# An antibody Fv against a BrnT family toxin

Our target is a BrnT family toxin from Actinomycetes: MGYEWAPSLLDKLAGIEAYEVRQVLEEKRPRLPRPAVGGDGVQVLTVWGRTRAGRRLIVVLRPTDNDLDWLIVGAREMTADQAAEYDRWEADRG

Our starting binder is an antibody Fv: VH: QVQLQQSGPELVRPGVSVKISCKGSGYTFTDYKLHWVKQSHAESLEWIGVIDPSDGKTNYNQKFKDKATMTVDISSSTAYLELARLTSEDSAIYYCAREASGKRVLAYWGQGTLVTVSS VL: DIVMTQTPKFLLVSAGDKVTITCKASQSIEPYLTWYQQKPGQSPKLLIYYGVFRYTGVPDRFTGSGYGTDFTFTISTVQAEDLAVYFCQQFERLPFTFGGGTKVEIK

Predicted starting complex, target first:
């Protein structure tokens, strides 16, 4: 519902499962969206969030030509500094 | 092609009600929420509310809660906005708009329905 | 309610000029901001969403930037067909609220 996977991304997720990415994007926990510019100069949306187990991920999205969907193009764990920033943001939400 | 076709202009006296329609085509009507927006003049847009056609649930701007009633008829793929006890302040163009990618982003708009309340 | 303060109210420009419009939110809306164009006699048309993304089919001369409370919309080289009222709108929370609009005219 609103997300497509980039070709071959599932084979290249280093230590992150597809269900963990879906938990960040689709479950009702707080998400922090932050636009960024990727290494290729292309505008992306990063989504900072937790899995159900509490794992802190950053999911990277690009727009698709389909008005319904984002293209999932990457995912990684937050660094320690990013996790601290995210935890402060999440705590301030209540 | 996604289209939202609204009913034609209304000229009414104060105190009566009017019901505007918005027919969705080119997509699965129940998959997307519909919003209503009031334009009182060229530089004044106000959000009235949103309705989920799949279950009929609504969320209204508090300003419009006693003025506006949003409903849907799934069998005809049509949304309705009823405006009650009209006054001259209700004279405006009323738009329906459908969400696009990323939920709550209004990409598709009807052509608008002019409501004129005149004594 | 989140108040969206849009400036300027009016711009009279020549074809080829750069147009800059700003919106300021009364509290953080993170990236949850859209920009619309409304040409005379037409419905609003989505140009920019999430503050920075061009919607499908929108020309490159239209750009958006900002995060939090301060957002900017730019037309890099305005064309005669860009005569319109431009609106920002926040969608971080209900009720959705709009900026007061900017009328752009081409001399």
């Amino acid at each position: 519902m609103g997300y497509e996977w980039a070709p071959s991304l599932l084979d290249k997720l280093a230590g992150i499962e597809a269900y963990e990415v879906r938990q960040v994007l689709e479950e009702k926990r707080p998400r922090l969206p932050r636009p960024a510019v990727g290494g290729d100069g292309v505008q992306v949306l990063t989504v900072w969030g937790r899995t159900r187990a509490g794992r802190r991920l950053i999911v990277v999205l690009r727009p698709t030509d389909n008005d319904l969907d984002w293209l999932i193009v990457g995912a990684r764990e937050m660094t320690a500094d990013q996790a601290a920033e995210y935890d402060r943001w999440e705590a301030d939400r209540g | 092609q996604v289209q939202l076709q609204q009913s034609g202009p209304e000229l009414v006296r104060p105190g009566v009600s009017v019901k505007i329609s918005c027919k969705g085509s080119g997509y699965t009507f129940t998959d997307y929420k519909l919003h209503w927006v009031k334009q009182s003049h060229a530089e004044s847009l106000e959000w009235i509310g949103v309705i989920d056609p799949s279950d009929g649930k609504t969320n209204y701007n508090q300003k419009f809660k006693d003025k506006a009633t949003m409903t849907v008829d799934i069998s005809s793929s049509t949304a309705y906005l009823e405006l009650a006890r009209l006054t001259s302040e209700d004279s405006a163009i009323y738009y329906c708009a459908r969400e696009a990618s990323g939920k709550r982003v209004l990409a598709y708009w009807g052509q608008g329905t002019l409501v004129t309340v005149s004594s | 309610d989140i108040v969206m303060t849009q400036t300027p109210k009016f711009l009279l420009v020549s074809a080829g000029d750069k147009v800059t419009i700003t919106c300021k939110a009364s509290q953080s809306i993170e990236p949850y901001l859209t920009w619309y164009q409304q040409k005379p006699g037409q419905s609003p048309k989505l140009l920019i969403y999430y503050g920075v993304f061009r919607y499908t089919g929108v020309p490159d001369r239209f750009t958006g930037s900002g995060y939090g409370t301060d957002f900017t919309f730019t037309i890099s080289t305005v064309q005669a067909e860009d005569l319109a009222v431009y609106f920002c709108q926040q969608f971080e929370r209900l009720p959705f609220t709009f900026g007061g609009g900017t009328k752009v005219e081409i001399k």

Let's look at the site, numbering each chain sequentially. VL covers target strand residues, including Pro33, Pro35, Leu45 and Trp70, and reaches Trp89 on a helix. CDR-H3 of VH meets the target loop carrying Asp67 and Leu68. Every structure and outcome you will meet here is computed, not measured.

## VH Y32D

We begin in CDR-H1, where VH Tyr32 has no lasting contact with the target. Introducing Y32D is predicted to keep affinity about the same. The aspartate finds no partner either, so we stay with the starting design.

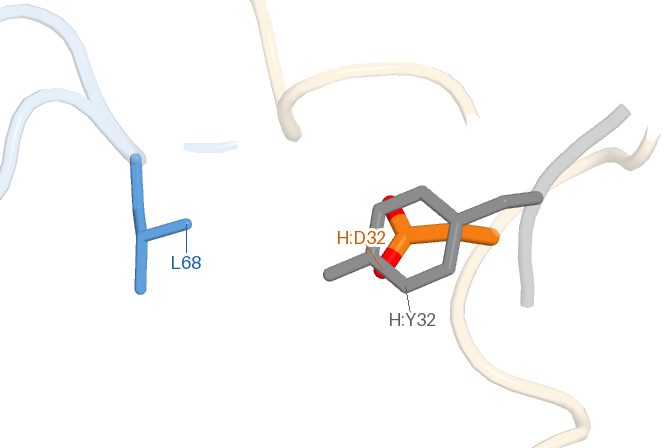
VH Y32D near target Leu68, with the old side chain gray, the new one orange and the target blue. In every panel, a dashed line is a polar contact in that particular model; only those that persist from model to model count as bonds in the text.

## VH G102L

In CDR-H3, VH Gly102 just grazes target Trp70. After G102L, predicted affinity is lower. Leucine does pack against target Met1 and Trp70, so the contacts alone don't explain the loss. Perhaps the loop accommodates a bulky residue poorly here.

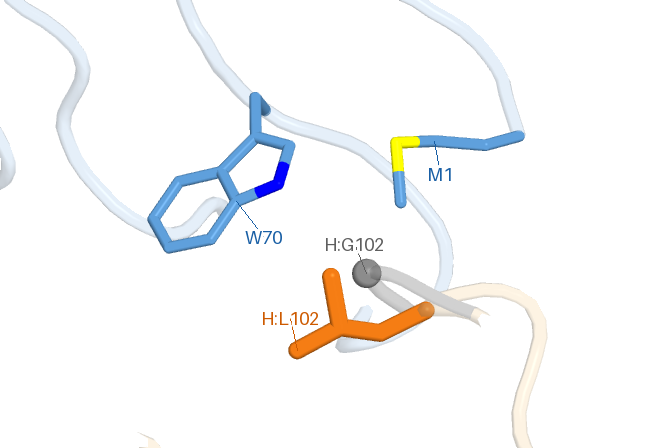
VH G102L with target Met1 and Trp70.

## VH A100S/G102A/A107L

Now we change several CDR-H3 residues together. VH Ala100 brushes target Asp67, Gly102 brushes Trp70, and Ala107 has no stable contact. Modelled binding for this variant seems stronger than for the start, making it the best design so far.

VH Ser100 rests against target Leu68, VH Leu107 covers Asp67 and Leu68, and VH Ala102 makes only light contact. VH Val105 also settles onto Leu68, while VL Thr56 gains a hydrogen bond to target Asp65. Enclosing the hydrophobic Leu68 plausibly helps, but we cannot credit any single substitution.

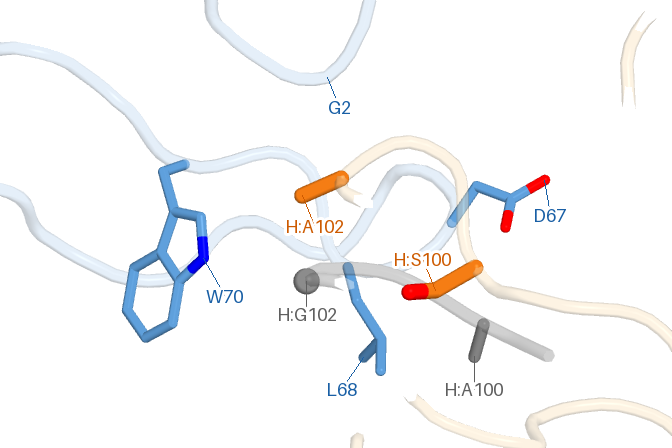
VH G102A and A100S with target Gly2, Asp67, Leu68 and Trp70.

## VH Y32H

VH Tyr32 now lies at the fringe of target Asp67. Introducing Y32H leaves expected affinity roughly unchanged. Histidine is just as peripheral, and although VH Ser101 gains a hydrogen bond to Asp67, we keep the tyrosine.

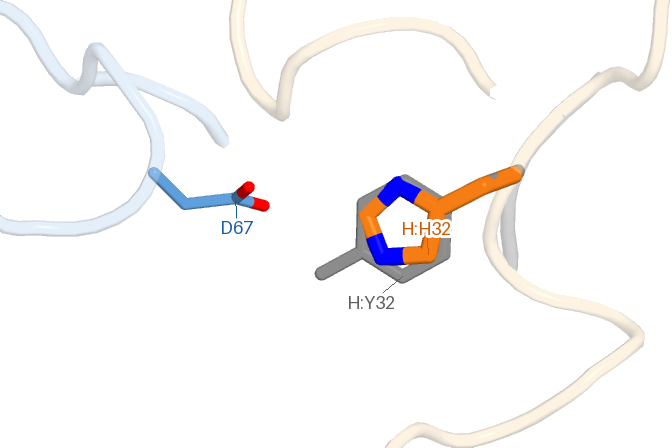
VH Y32H with target Asp67.

## VL E30D

Over in CDR-L1, VL Glu30 lies against target Leu32 and hydrogen-bonds to Trp89. After E30D, computed affinity is lower. Aspartate keeps the charge but is one carbon shorter, and the hydrogen bond disappears. With its neighbours unchanged, it probably lacks the reach.

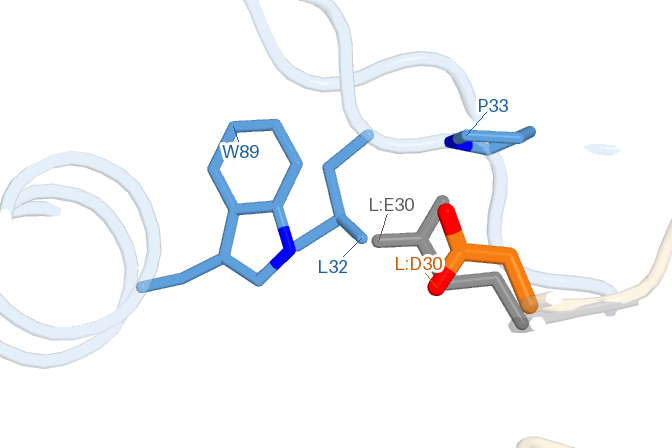
VL E30D with target Leu32, Pro33 and Trp89.

## VH E99Y

VH Glu99, in CDR-H3, hardly meets target Asp67. Predicted binding for the E99Y variant seems weaker than for the best design so far. The tyrosine finds no steady partner, and contacts shift along the loop. Despite new hydrogen bonds further on, VH Ser100 leaves target Leu68 and VH Ser101 loses its backbone bond to Asp67. I would infer that position 99 helps shape the loop.

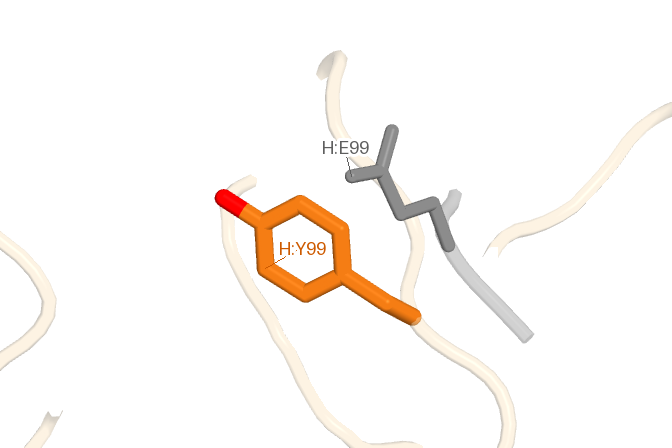
VH E99Y, with no target residue close enough to draw.

## VL Y50G

VL Tyr50, in CDR-L2, lays its ring against target Leu45 and Trp70. Introducing Y50G is predicted to lower affinity sharply. Glycine only skims target Pro35, and VH Ser100 and Ser101 lose their hold on the target loop. Removing the ring likely uncovers a hydrophobic patch and unsettles CDR-H3 as well.

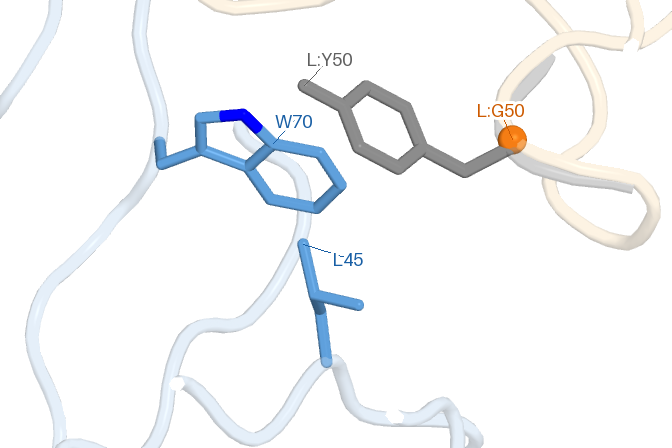
VL Y50G with target Leu45 and Trp70.

## VL V52A/L94S/F96W

VL Val52 sits against target Pro35 and Gln43, while Leu94 and Phe96, in CDR-L3, have no sustained target contact. After V52A/L94S/F96W, modelled affinity is much lower. VL Ala52 scarcely reaches Gln43, the CDR-L3 replacements still find no partner, and VH Ser101 lets go of target Asp67 and Asp69. The cause could be lost packing, an indirect effect of CDR-L3, or both.

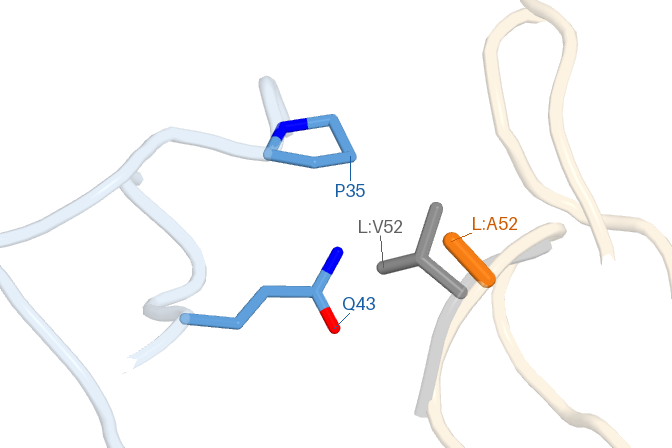
VL V52A with target Pro35 and Gln43.

## VL Y50S

We return to VL Tyr50, on target Leu45 and Trp70, with a small residue that keeps a hydroxyl. Computed binding for the Y50S variant seems far weaker than for the best design so far. Serine only grazes target Pro35 and Trp70. CDR-H3 contacts shift again, and VH Arg98 loses its salt bridge to target Asp67. Together, glycine and serine suggest that the large ring is what matters.

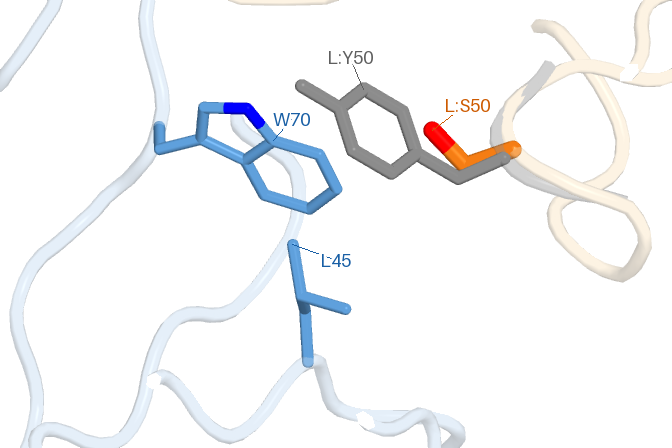
VL Y50S with target Leu45 and Trp70.

## VH K103D

Next we reverse the charge of VH Lys103, a CDR-H3 residue with no steady partner. After this substitution, affinity is predicted to be higher, and we carry it forward as the best design so far.

VH Asp103 forms a salt bridge with target Arg31 and a hydrogen bond to Trp70. Nearby, VH Ala102 packs against target Tyr3, and VH Ser101 and Tyr108 engage Asp67 more fully. A carboxylate probably suits this spot because arginine and tryptophan both donate hydrogen bonds, which lysine's charged tip cannot accept.

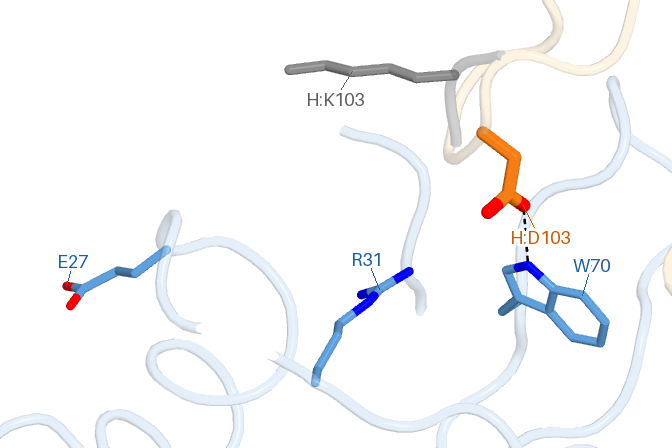
VH K103D with target Glu27, Arg31 and Trp70.

## VH S101G/D103L and VL T56Y

These residues all make hydrogen bonds to the target: VH Ser101 to Asp67 and Asp69, VH Asp103 to Trp70, alongside its Arg31 salt bridge, and VL Thr56 to Asp65. After the combined substitutions, expected affinity is far lower.

Those bonds all vanish. VH Gly101 makes only faint contact, VH Leu103 leans on target Leu68 and Trp70, and VL Tyr56 leans on Asp65. Packing apparently cannot replace the polar pairings, though we cannot divide the loss among them.

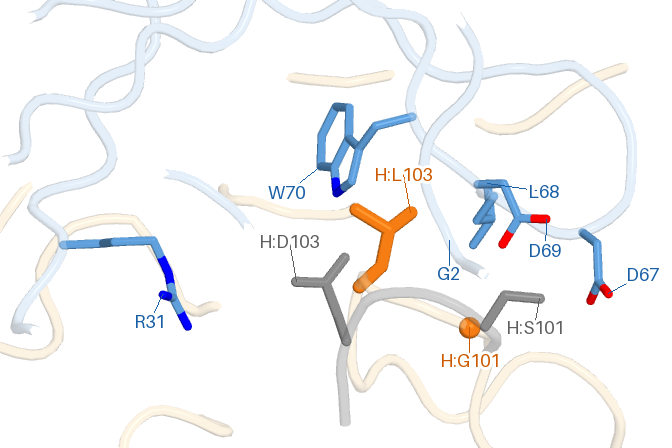
VH S101G and D103L with target Gly2, Arg31, Asp67, Leu68, Asp69 and Trp70.

## VL E30D/P31A/Y32R

In CDR-L1, VL Glu30 contacts target Leu32 and Trp89, Pro31 covers Pro33 and Pro35, and Tyr32 rests on Pro33. Predicted binding for this variant seems level with the best design so far, which we retain.

Notice that VL Asp30 now reaches target Trp89 and pairs with Arg93, so its earlier shortfall appears to depend on context. VL Ala31 preserves the packing. VL Arg32 bonds to the backbone of target Arg31 but approaches the like charge of Arg93, and VH Asp103 loses its salt bridge. Gains and losses may cancel.

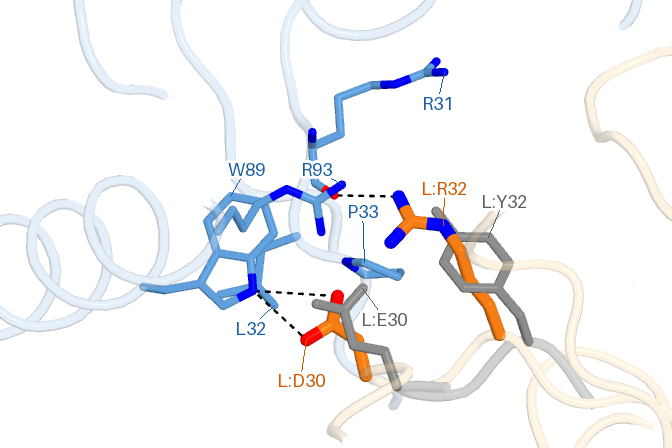
VL E30D and Y32R with target Arg31, Leu32, Pro33, Trp89 and Arg93.

## VH V105I

VH Val105 nestles against target Leu68. Introducing V105I keeps modelled affinity about where it was. Isoleucine, also branched and hydrophobic, makes the same contact, and its extra carbon seems to add little. Valine stays.

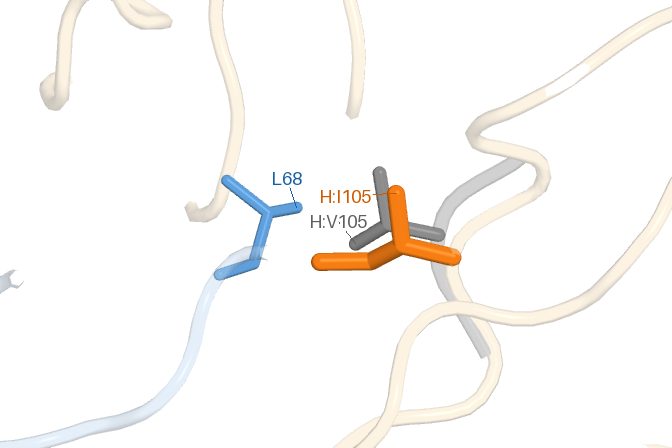
VH V105I with target Leu68.

## VH Y32H/V105I and VL P31A

Here we combine VH Tyr32, at the edge of target Asp67, VH Val105, on Leu68, and VL Pro31, on Pro33 and Pro35. After these substitutions, computed affinity is essentially the same. Each replacement keeps its predecessor's contacts, which likely explains the tie, and we adopt none.

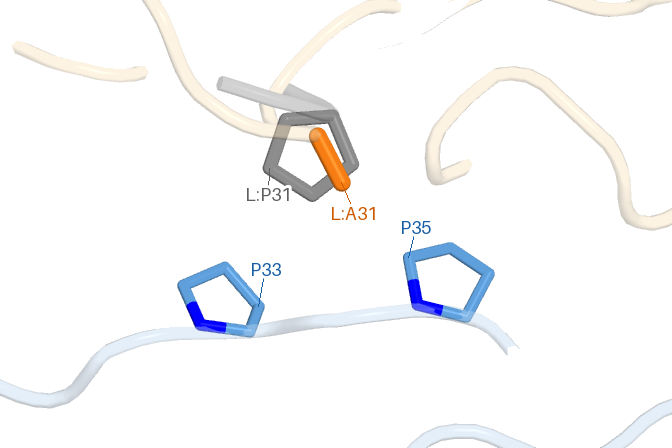
VL P31A with target Pro33 and Pro35.

## VH Y32H and VL Y32R/E92D

VH Tyr32 skims target Asp67, VL Tyr32 sits on Pro33, and VL Glu92 has no persistent contact. Expected binding for this variant seems level with the best design so far, which stands. VL Arg32 keeps the Pro33 contact and bonds to the backbone of target Arg31, while VH His32 and VL Asp92 stay peripheral. Arginine's long chain may stand in for the ring.

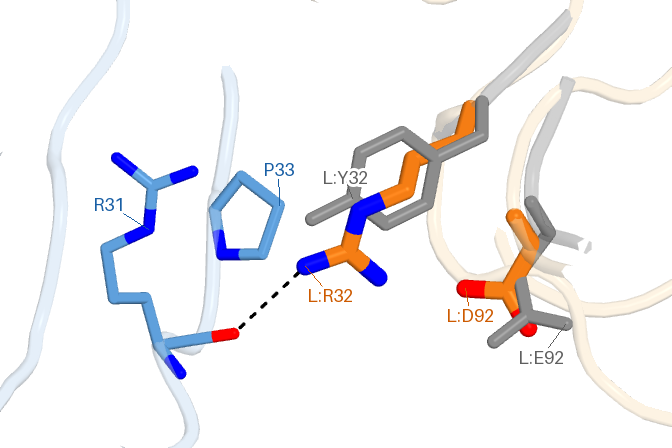
VL Y32R and E92D with target Arg31 and Pro33.

## VH V105A

We revisit VH Val105 and its contact with target Leu68. Introducing V105A is predicted to lower affinity greatly. Alanine hardly reaches the leucine. Since isoleucine is tolerated, this position seems to need a hydrophobic side chain of at least valine's size.

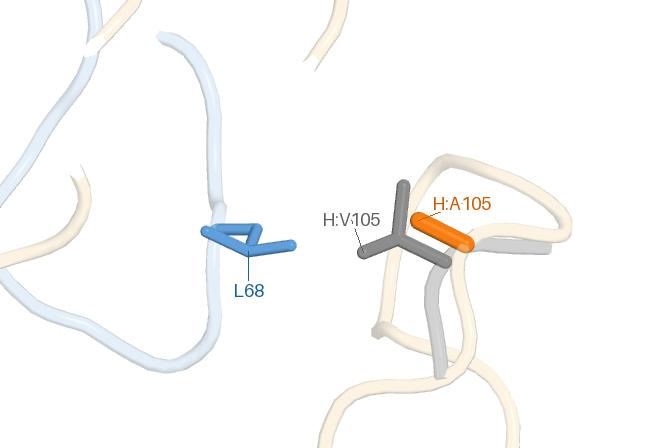
VH V105A with target Leu68.

## What this target asks of a binder

The best design overall carries VH A100S/G102A/K103D/A107L, with VL unchanged. It is predicted to bind far better than the start, and its modelled interface is a confident one.

Here is its sequence: VH: QVQLQQSGPELVRPGVSVKISCKGSGYTFTDYKLHWVKQSHAESLEWIGVIDPSDGKTNYNQKFKDKATMTVDISSSTAYLELARLTSEDSAIYYCARESSADRVLLYWGQGTLVTVSS VL: DIVMTQTPKFLLVSAGDKVTITCKASQSIEPYLTWYQQKPGQSPKLLIYYGVFRYTGVPDRFTGSGYGTDFTFTISTVQAEDLAVYFCQQFERLPFTFGGGTKVEIK

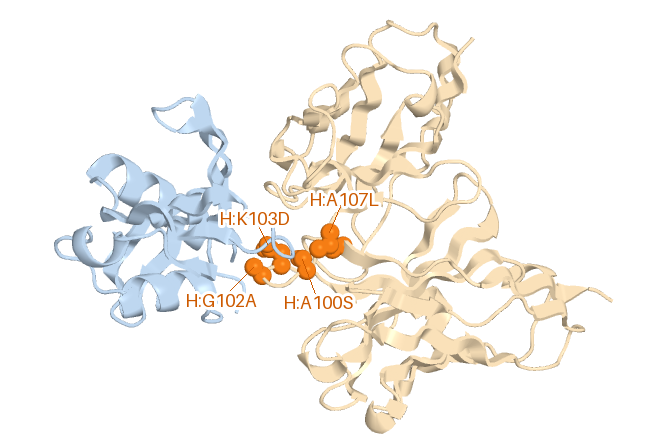
The final complex, with the target pale blue, the binder pale orange and the side chains that differ from the start as orange spheres.

On the target's strands, the predictions favor broad hydrophobic cover, notably a large ring at VL 50 against Leu45 and Trp70. VL Tyr49, Val52, Phe53 and Tyr67 extend that surface, though none is tested alone. At the edge, VL Glu30 is the safer way to reach target Trp89.

On the target's loop, they favor enclosing Leu68 with valine or isoleucine at VH 105, accompanied by VH Ser100 and Leu107. Polar partners surround that packing: VH Arg98, Ser101 and Tyr108 for target Asp67, VL Thr56 for Asp65, and an aspartate at VH 103 for Arg31 and Trp70.

VH 32, VL 31 and VL 32 tolerate the replacements we tried. The predictions advise against shrinking VL 50 or VH 105, placing bulky residues at VH 99 or 102, and trading the polar pairings for packing alone.